The target is a cupin domain-containing protein from Bacillota. Its site spans strands and neighbouring loops, with aromatic side chains interspersed with charged ones, and the binder is a nanobody. All structures and outcomes here are computed, with each change judged by its predicted interface and never by experiment.

Target sequence: MTNYNADYYIEKLGLQPHYEGGWYKFIWKTDKEIPKSILGNAYSGDRPSATVIFYLLKAGETSAWHKLRSAEIWFWHAGGSLKMILGGSGKLPNKEKEIILGNKIDKGQQFQAIVPADVWQTSTPCVGEDFVLVSCVVSPGFHVDEFLFPEK

Starting nanobody: QVQLVESGGGLVQAGGSLRLSCAASGFTGSILSMAWYRQAPGKEREWVAAIYILEEDIRYADSVKGRFTISRDNAKNTVYLQMNSLKPEDTAVYYCNVRLGYIGRPNKDYWGQGTQVTVSA

A model of the two together, with the target as the first chain:
């Protein structure tokens, strides 16, 4: 019986460390861009309308508290369940909502989670899970200029 | 201490080529972008080209598209600017910029000391 572990996916998919934590691979972005004039002053330039990555967290790893100016959708693919905490849109994160991503729908887990624009988020595999593999879609597309860590 | 070491500048005839390099060292954060800027006498510093690491995206200023190529060597933390078909208006001090990210801290830009490029007519 073959059960793929985190290191298999990291190697096979070519995942690399992400500076928020975890492992990622850029997959794709839209060909068309949205002009900065439409996006507004929160953005430093034009952006693709969407970007897509693979993202993986091992047991004990965390997607650190961060905020995007764009909305983000997480799509569960493999491994165990993932706990996501949404922290509101204030200056600092304040735990407001918990979402569990996974495939056990009868236990209230979700295949997808939507993180609204300007909402603080953090994620980690639930206790006892070896890893979680997801895709993340960011729209308007991801750029580090719209990625923020909390300031103490 | 973060150090950016630029090289490759010099004097060249119009139509010629130069290759700039910038090696980054002395850091513990993640490189988020590597870029080239330039500043001609009496002008503001202007962006030339950038590589955005997480985005896997390369961008050029309109004035250099098709003539300049930015590239990097991950193993050496080095960014290059291949400058072809040089024009007198490309004359400037060229600066390397590296943006570093640290978990839980603001991103930080670092600048090289600059390397002079002079293109004679």
């Amino acid at each position: 019986m073959t059960n793929y572990n985190a290191d298999y996916y990291i190697e096979k998919l070519g995942l690399q460390p992400h500076y928020e934590g975890g492992w990622y691979k850029f997959i794709w972005k839209t060909d068309k861009e949205i002009p900065k004039s439409i996006l507004g002053n929160a953005y430093s330039g034009d952006r693709p309308s969407a970007t897509v990555i693979f993202y993986l967290l091992k047991a004990g790893e965390t997607s650190a508290w961060h905020k995007l100016r764009s909305a983000e959708i997480w799509f569960w693919h493999a491994g165990g369940s993932l706990k996501m905490i949404l922290g509101g849109s204030g200056k600092l994160p304040n735990k407001e909502k918990e979402i569990i991503l996974g495939n056990k729908i009868d236990k209230g887990q979700q295949f997808q989670a939507i993180v609204p624009a300007d909402v603080w988020q953090t994620s980690t595999p639930c206790v006892g899970e070896d890893f979680v593999l997801v895709s993340c879609v960011v729209s308007p597309g991801f750029h580090v200029d719209e990625f923020l860590f909390p300031e103490k | 201490q973060v150090q950016l070491v630029e090289s490759g500048g010099g004097l060249v005839q119009a139509g010629g080529s130069l290759r700039l390099s910038c090696a980054a060292s002395g850091f513990t954060g993640s490189i988020l972008s590597m870029a080239w800027y330039r500043q001609a006498p009496g002008k503001e510093r202007e962006w030339v080209a950038a590589i955005y690491i997480l985005e896997e995206d390369i961008r050029y200023a309109d004035s250099v598209k098709g003539r300049f190529t930015i590239s990097r060597d991950n193993a050496k933390n080095t960014v290059y600017l291949q400058m072809n078909s040089l024009k007198p208006e490309d004359t400037a001090v060229y600066y390397c910029n590296v943006r570093l990210g640290y978990i839980g801290r603001p991103n930080k830009d670092y600048w090289g000391q600059g390397t002079q490029v002079t293109v004679s007519a």

Numbering is sequential along each chain and follows no antibody scheme. At the start, the nanobody's CDR2 places L54 against target H18, Y19, Y24, F142 and V144, Y52 against H143, and E56 against F26. Binder E55 lies on F142 and H143 and hydrogen bonds to the V144 backbone, while D57 and R59 pair with target K29 and E33. From CDR1, L32 meets target Y19 and V144. From CDR3, R99 pairs with target D145, and I103 rests on Y19 and E20. All mutations are in the nanobody, each trial starting from the best design so far, the incumbent.

Trial 1 is R105E+N107S+D109N, in CDR3. R105 grazes target F149, N107 grazes Y19 and V144, and D109 has no stable contact. The variant ranks higher and becomes the incumbent. E105 makes a backbone hydrogen bond with target Y19, and binder R99 settles against V144, although I103 loosens from Y19. The loop may sit better, but no single mutation can take the credit.

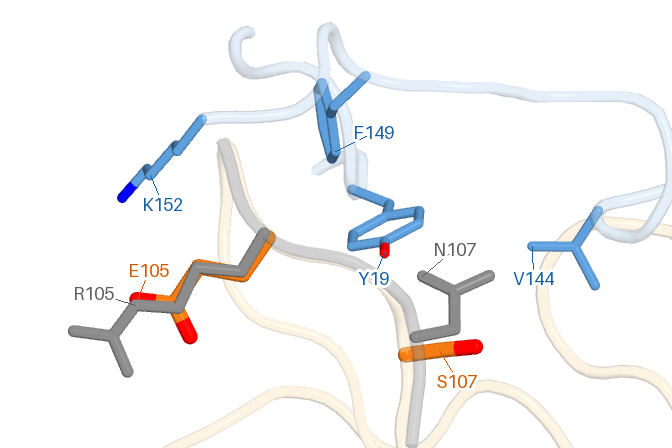
R105E and N107S near target Y19, V144, F149 and K152, with old side chains gray, new ones orange and target residues blue. The close-ups each come from a single predicted structure, whose polar contacts are dashed; some don't hold up in repeat predictions, and the text doesn't count them.

Trial 2, L54V, shortens the CDR2 leucine lying against target Y19, Y24 and F142. This is predicted to weaken binding. Valine keeps those neighbours, but the bond between binder E105 and Y19 disappears. Leucine's longer reach probably fills this aromatic patch better.

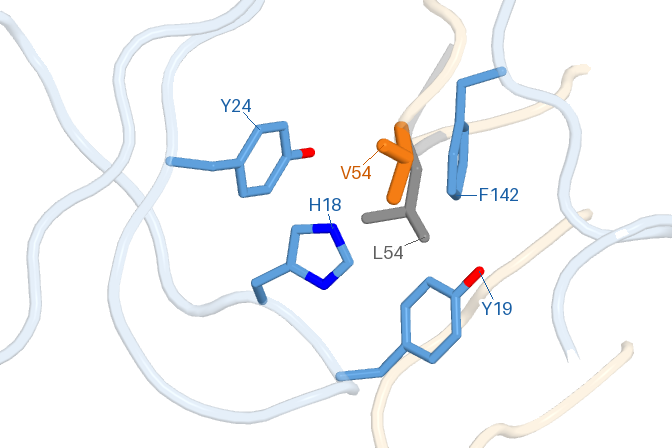
L54V among target H18, Y19, Y24 and F142.

In trial 3, R59L replaces a CDR2 arginine that pairs with target E33 but also sits near the like-charged K29. The design ranks lower. Leucine finds no lasting contact, which suggests that the salt bridge is worth more than the relief from repulsion.

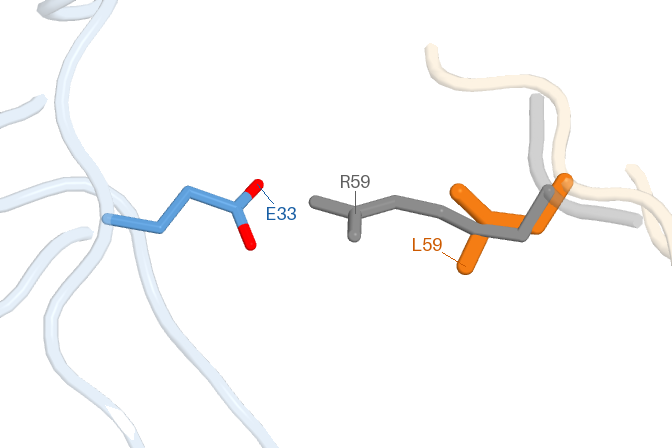
R59L beside target E33.

Trial 4, G101P+G104Q, changes two CDR3 glycines, the first brushing target Y19 and the second F149, P150 and K152. The pair is predicted to destabilize the complex severely. The nanobody can no longer be placed reliably, so there are no new contacts to interpret. Proline may forbid a backbone shape the loop needs, though the glutamine could contribute.

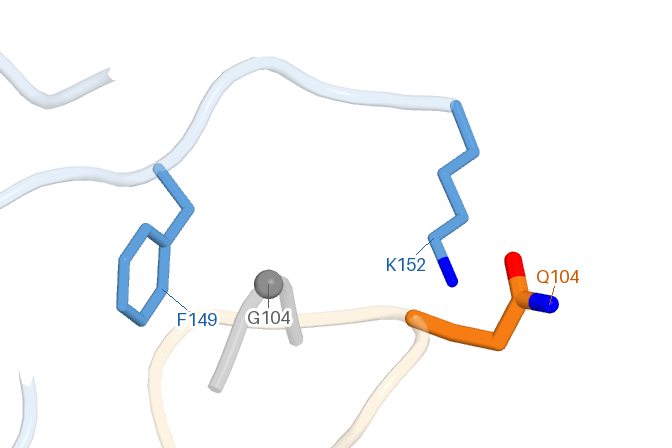
G104Q near target F149 and K152, with the variant laid onto the incumbent's pose.

Trial 5 is Y52G, at the CDR2 tyrosine resting on target H143. It ranks far lower, and its binding mode is uncertain. This single change suggests that the ring matters, either by covering the histidine or by supporting a loop that glycine would make more flexible.

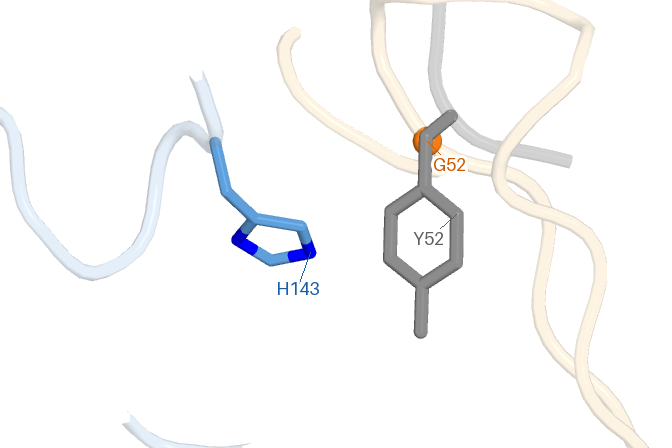
Y52G next to target H143.

Trial 6 combines R99K+G104S in CDR3. R99 lies on target V144 and pairs with D145, while G104 skims F149, P150 and K152. The combination is predicted to be damaging. Lysine keeps the salt bridge but leaves V144, serine only grazes A64 and F149, and binder E105 loses its bond to Y19. Arginine's broad, flat end may suit this spot better, but the mutations are not tested apart.

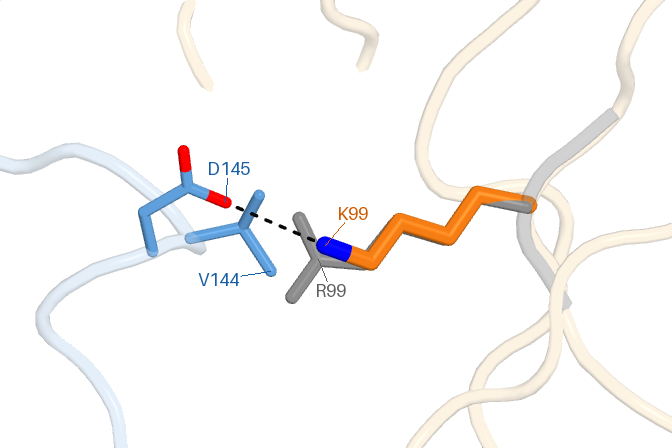
R99K with target V144 and D145.

Trial 7, S107F, puts a ring where the CDR3 serine lightly touches target Y19. Predicted binding weakens. The phenylalanine nestles against Y19, V144, F147 and F149, and binder Y52 gains V144, yet R99 comes off V144 and E105 loses its hydrogen bond. The ring seems to win its contacts at the expense of its neighbours.

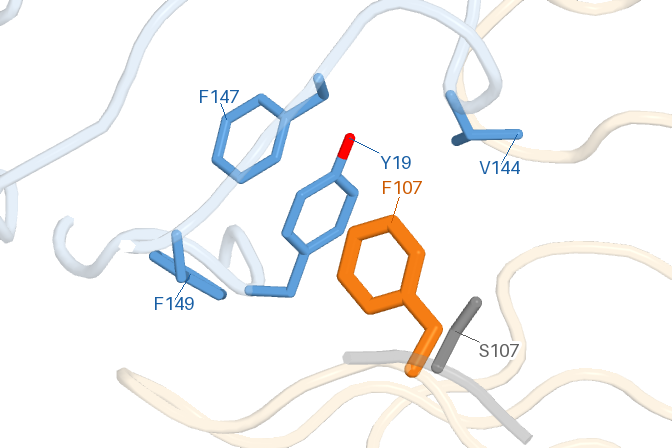
S107F among target Y19, V144, F147 and F149.

Trial 8 is E56D+G101I, where E56 of CDR2 lies on target F26 and G101 of CDR3 brushes Y19. The variant ranks lower. Aspartate stays on F26, isoleucine reaches Y19, F147 and F149, and binder L54 gains H18. The same R99 and E105 contacts are lost as with S107F, so added hydrophobic bulk may again shift CDR3, though the shorter acid may share the blame.

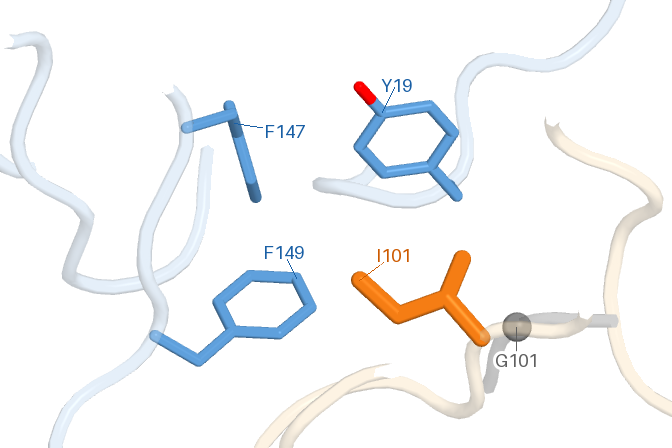
G101I against target Y19, F147 and F149.

Trial 9 makes G101Y+I103V in CDR3. G101 sits at the edge of target Y19, and I103 has glancing contacts with Y19, E20, G21, A64 and F149. This is predicted to be highly damaging, and no dependable binding mode emerges. Each variant replacing G101 has ranked lower, hinting that the loop needs glycine there, although each also carries another mutation.

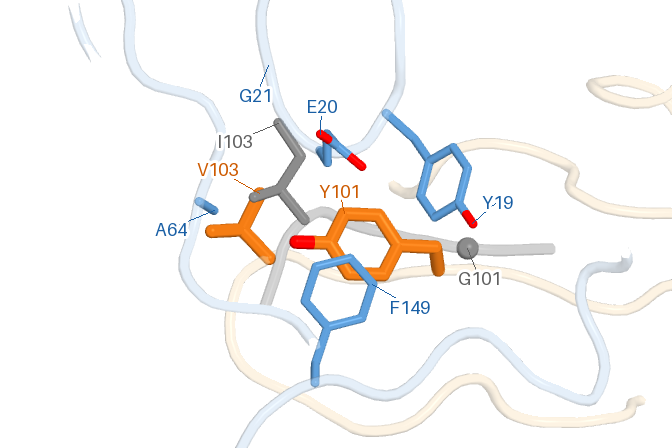
G101Y and I103V near target Y19, E20, G21, A64 and F149.

In trial 10, E56L+G104F places hydrophobic side chains at the CDR2 contact with target F26 and the CDR3 position skimming F149, P150 and K152. The design ranks far lower. Its placement is too uncertain for contacts to explain why; crowding by the ring and loss of the acid are both possible.

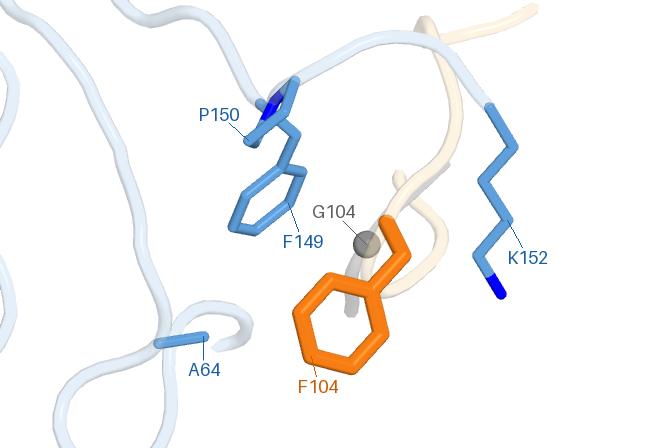
G104F near target A64, F149, P150 and K152.

Trial 11, E105R+S107P, restores the original arginine where E105 has its backbone bond with target Y19, and replaces the serine grazing that same tyrosine. The pair is predicted to destabilize the complex. The bond is gone, R105 merely brushes F149, and P107 remains at the edge of Y19. Binder P106 gains target E151, but R99 loses V144. Either the charge reversal or proline's rigidity could be reshaping CDR3.

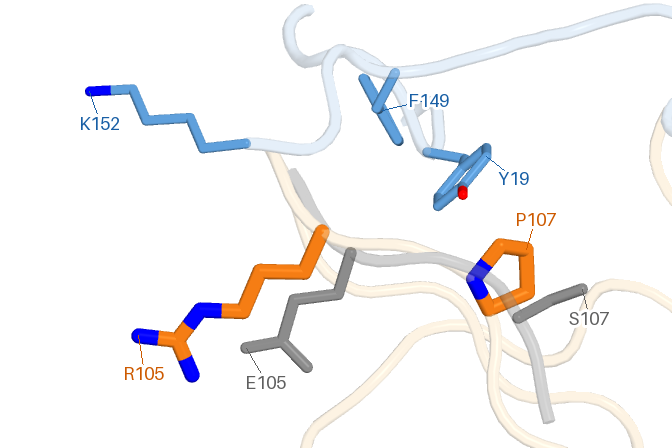
E105R and S107P with target Y19, F149 and K152.

Trial 12 is Y52W+Y102N. Y52 in CDR2 rests on target H143, and Y102 in CDR3 lightly touches Y19 and F149. The change is predicted to strengthen binding, and both mutations join the incumbent. Tryptophan lies on H143 and also hydrogen bonds to it, binder L54 gains H18, and N102 remains peripheral. The indole, with its larger face and NH donor, is a plausible cause, though this trial does not isolate it.

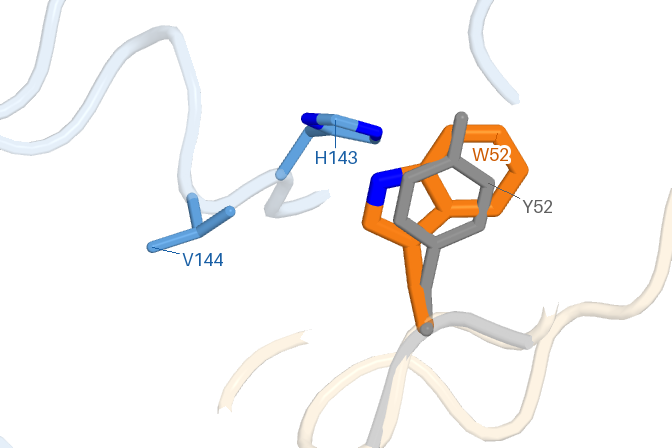
Y52W beside target H143 and V144.

Trial 13, G104N, changes only the CDR3 glycine skimming target F149, P150 and K152. It is predicted to be tolerated, ranking about level, and the incumbent keeps its glycine. Asparagine grazes A64, F149 and K152, while binder I103 settles on A64. Glycine thus appears dispensable here, and the earlier losses may reflect the particular side chains or their partner mutations.

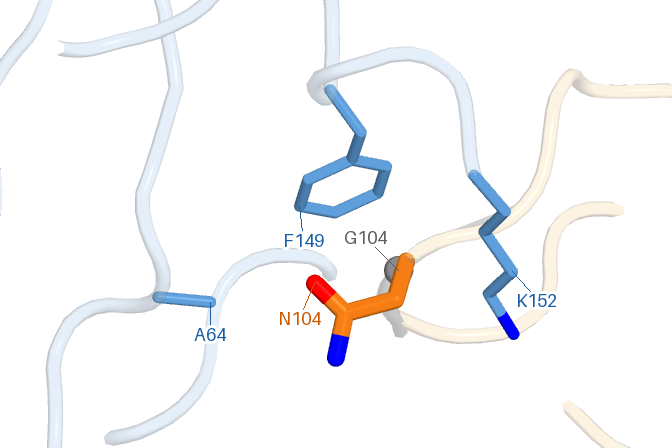
G104N near target A64, F149 and K152.

Trial 14, W52Y+E56K, reverts the tryptophan bonded to target H143 and reverses the charge lying on F26. The result ranks lower. Tyrosine keeps the packing without the hydrogen bond, lysine still meets F26, and binder R59 comes close to the like-charged target K29. The lost bond and the extra positive charge in CDR2 are both reasonable explanations.

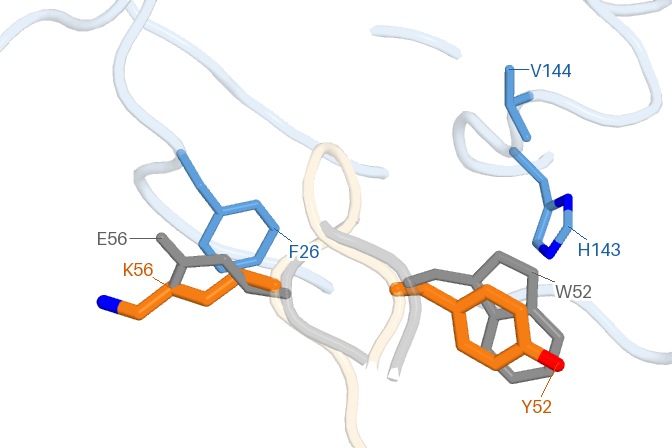
W52Y and E56K with target F26, H143 and V144.

Trial 15 is S107Q, at a CDR3 serine that now has a backbone hydrogen bond with target Y19. The mutation is predicted to stabilize the complex and is kept. Glutamine lies along Y19 and hydrogen bonds to the backbone of target V144. Its slim, flexible chain probably carries the amide to a partner that serine cannot reach and a phenylalanine ring cannot bond to.

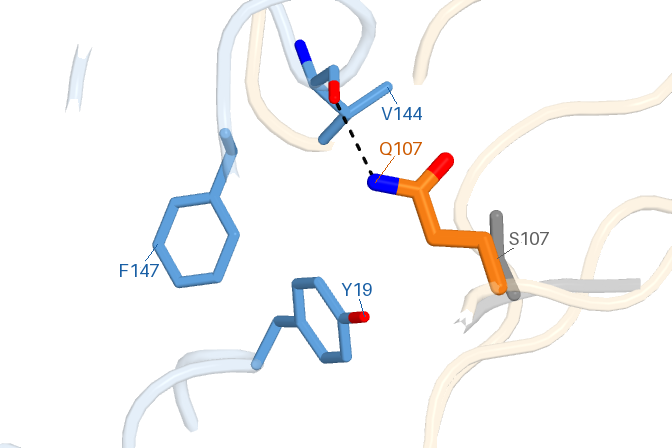
S107Q among target Y19, V144 and F147.

The best design overall carries Y52W+Y102N+R105E+N107Q+D109N relative to the start. It ranks far higher than the starting nanobody, and its interface is predicted with confidence.

Final nanobody: QVQLVESGGGLVQAGGSLRLSCAASGFTGSILSMAWYRQAPGKEREWVAAIWILEEDIRYADSVKGRFTISRDNAKNTVYLQMNSLKPEDTAVYYCNVRLGNIGEPQKNYWGQGTQVTVSA

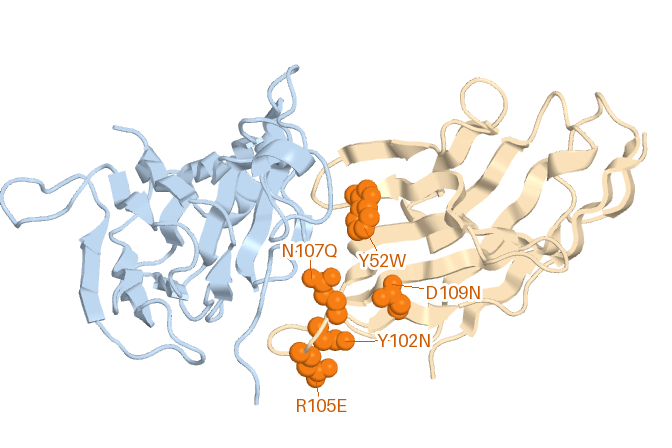
The whole final complex, with the target pale blue, the nanobody pale orange and the side chains that differ from the start as orange spheres.

The predictions favor a binder that covers this target's aromatic residues and adds well-placed polar contacts. In CDR2, that means a large aromatic at 52, tryptophan in the best design, against target H143 and V144, and leucine in preference to valine at 54, against H18, Y24 and F142. Binder E55 bonds to the V144 backbone and E56 covers F26. Salt bridges join binder D57, R59 and R99 to target K29, E33 and D145, respectively. Target Y19 is held by binder L32, by a backbone bond with E105, and by a glutamine at 107 that also reaches the V144 backbone, while binder I103 rests on E20 and F149. The roles of L32, E55 and D57 come from the modelled structure alone, since none is mutated.

The predictions argue against removing the ring at 52 or the salt bridge at 59, and against phenylalanine at 107. Paired mutations suggest, less firmly, keeping G101, R99 and the glutamates at 56 and 105, and avoiding large side chains at 104. Above all, extra hydrophobic contact from CDR3 is not favored when it displaces the existing interactions with target Y19 and V144.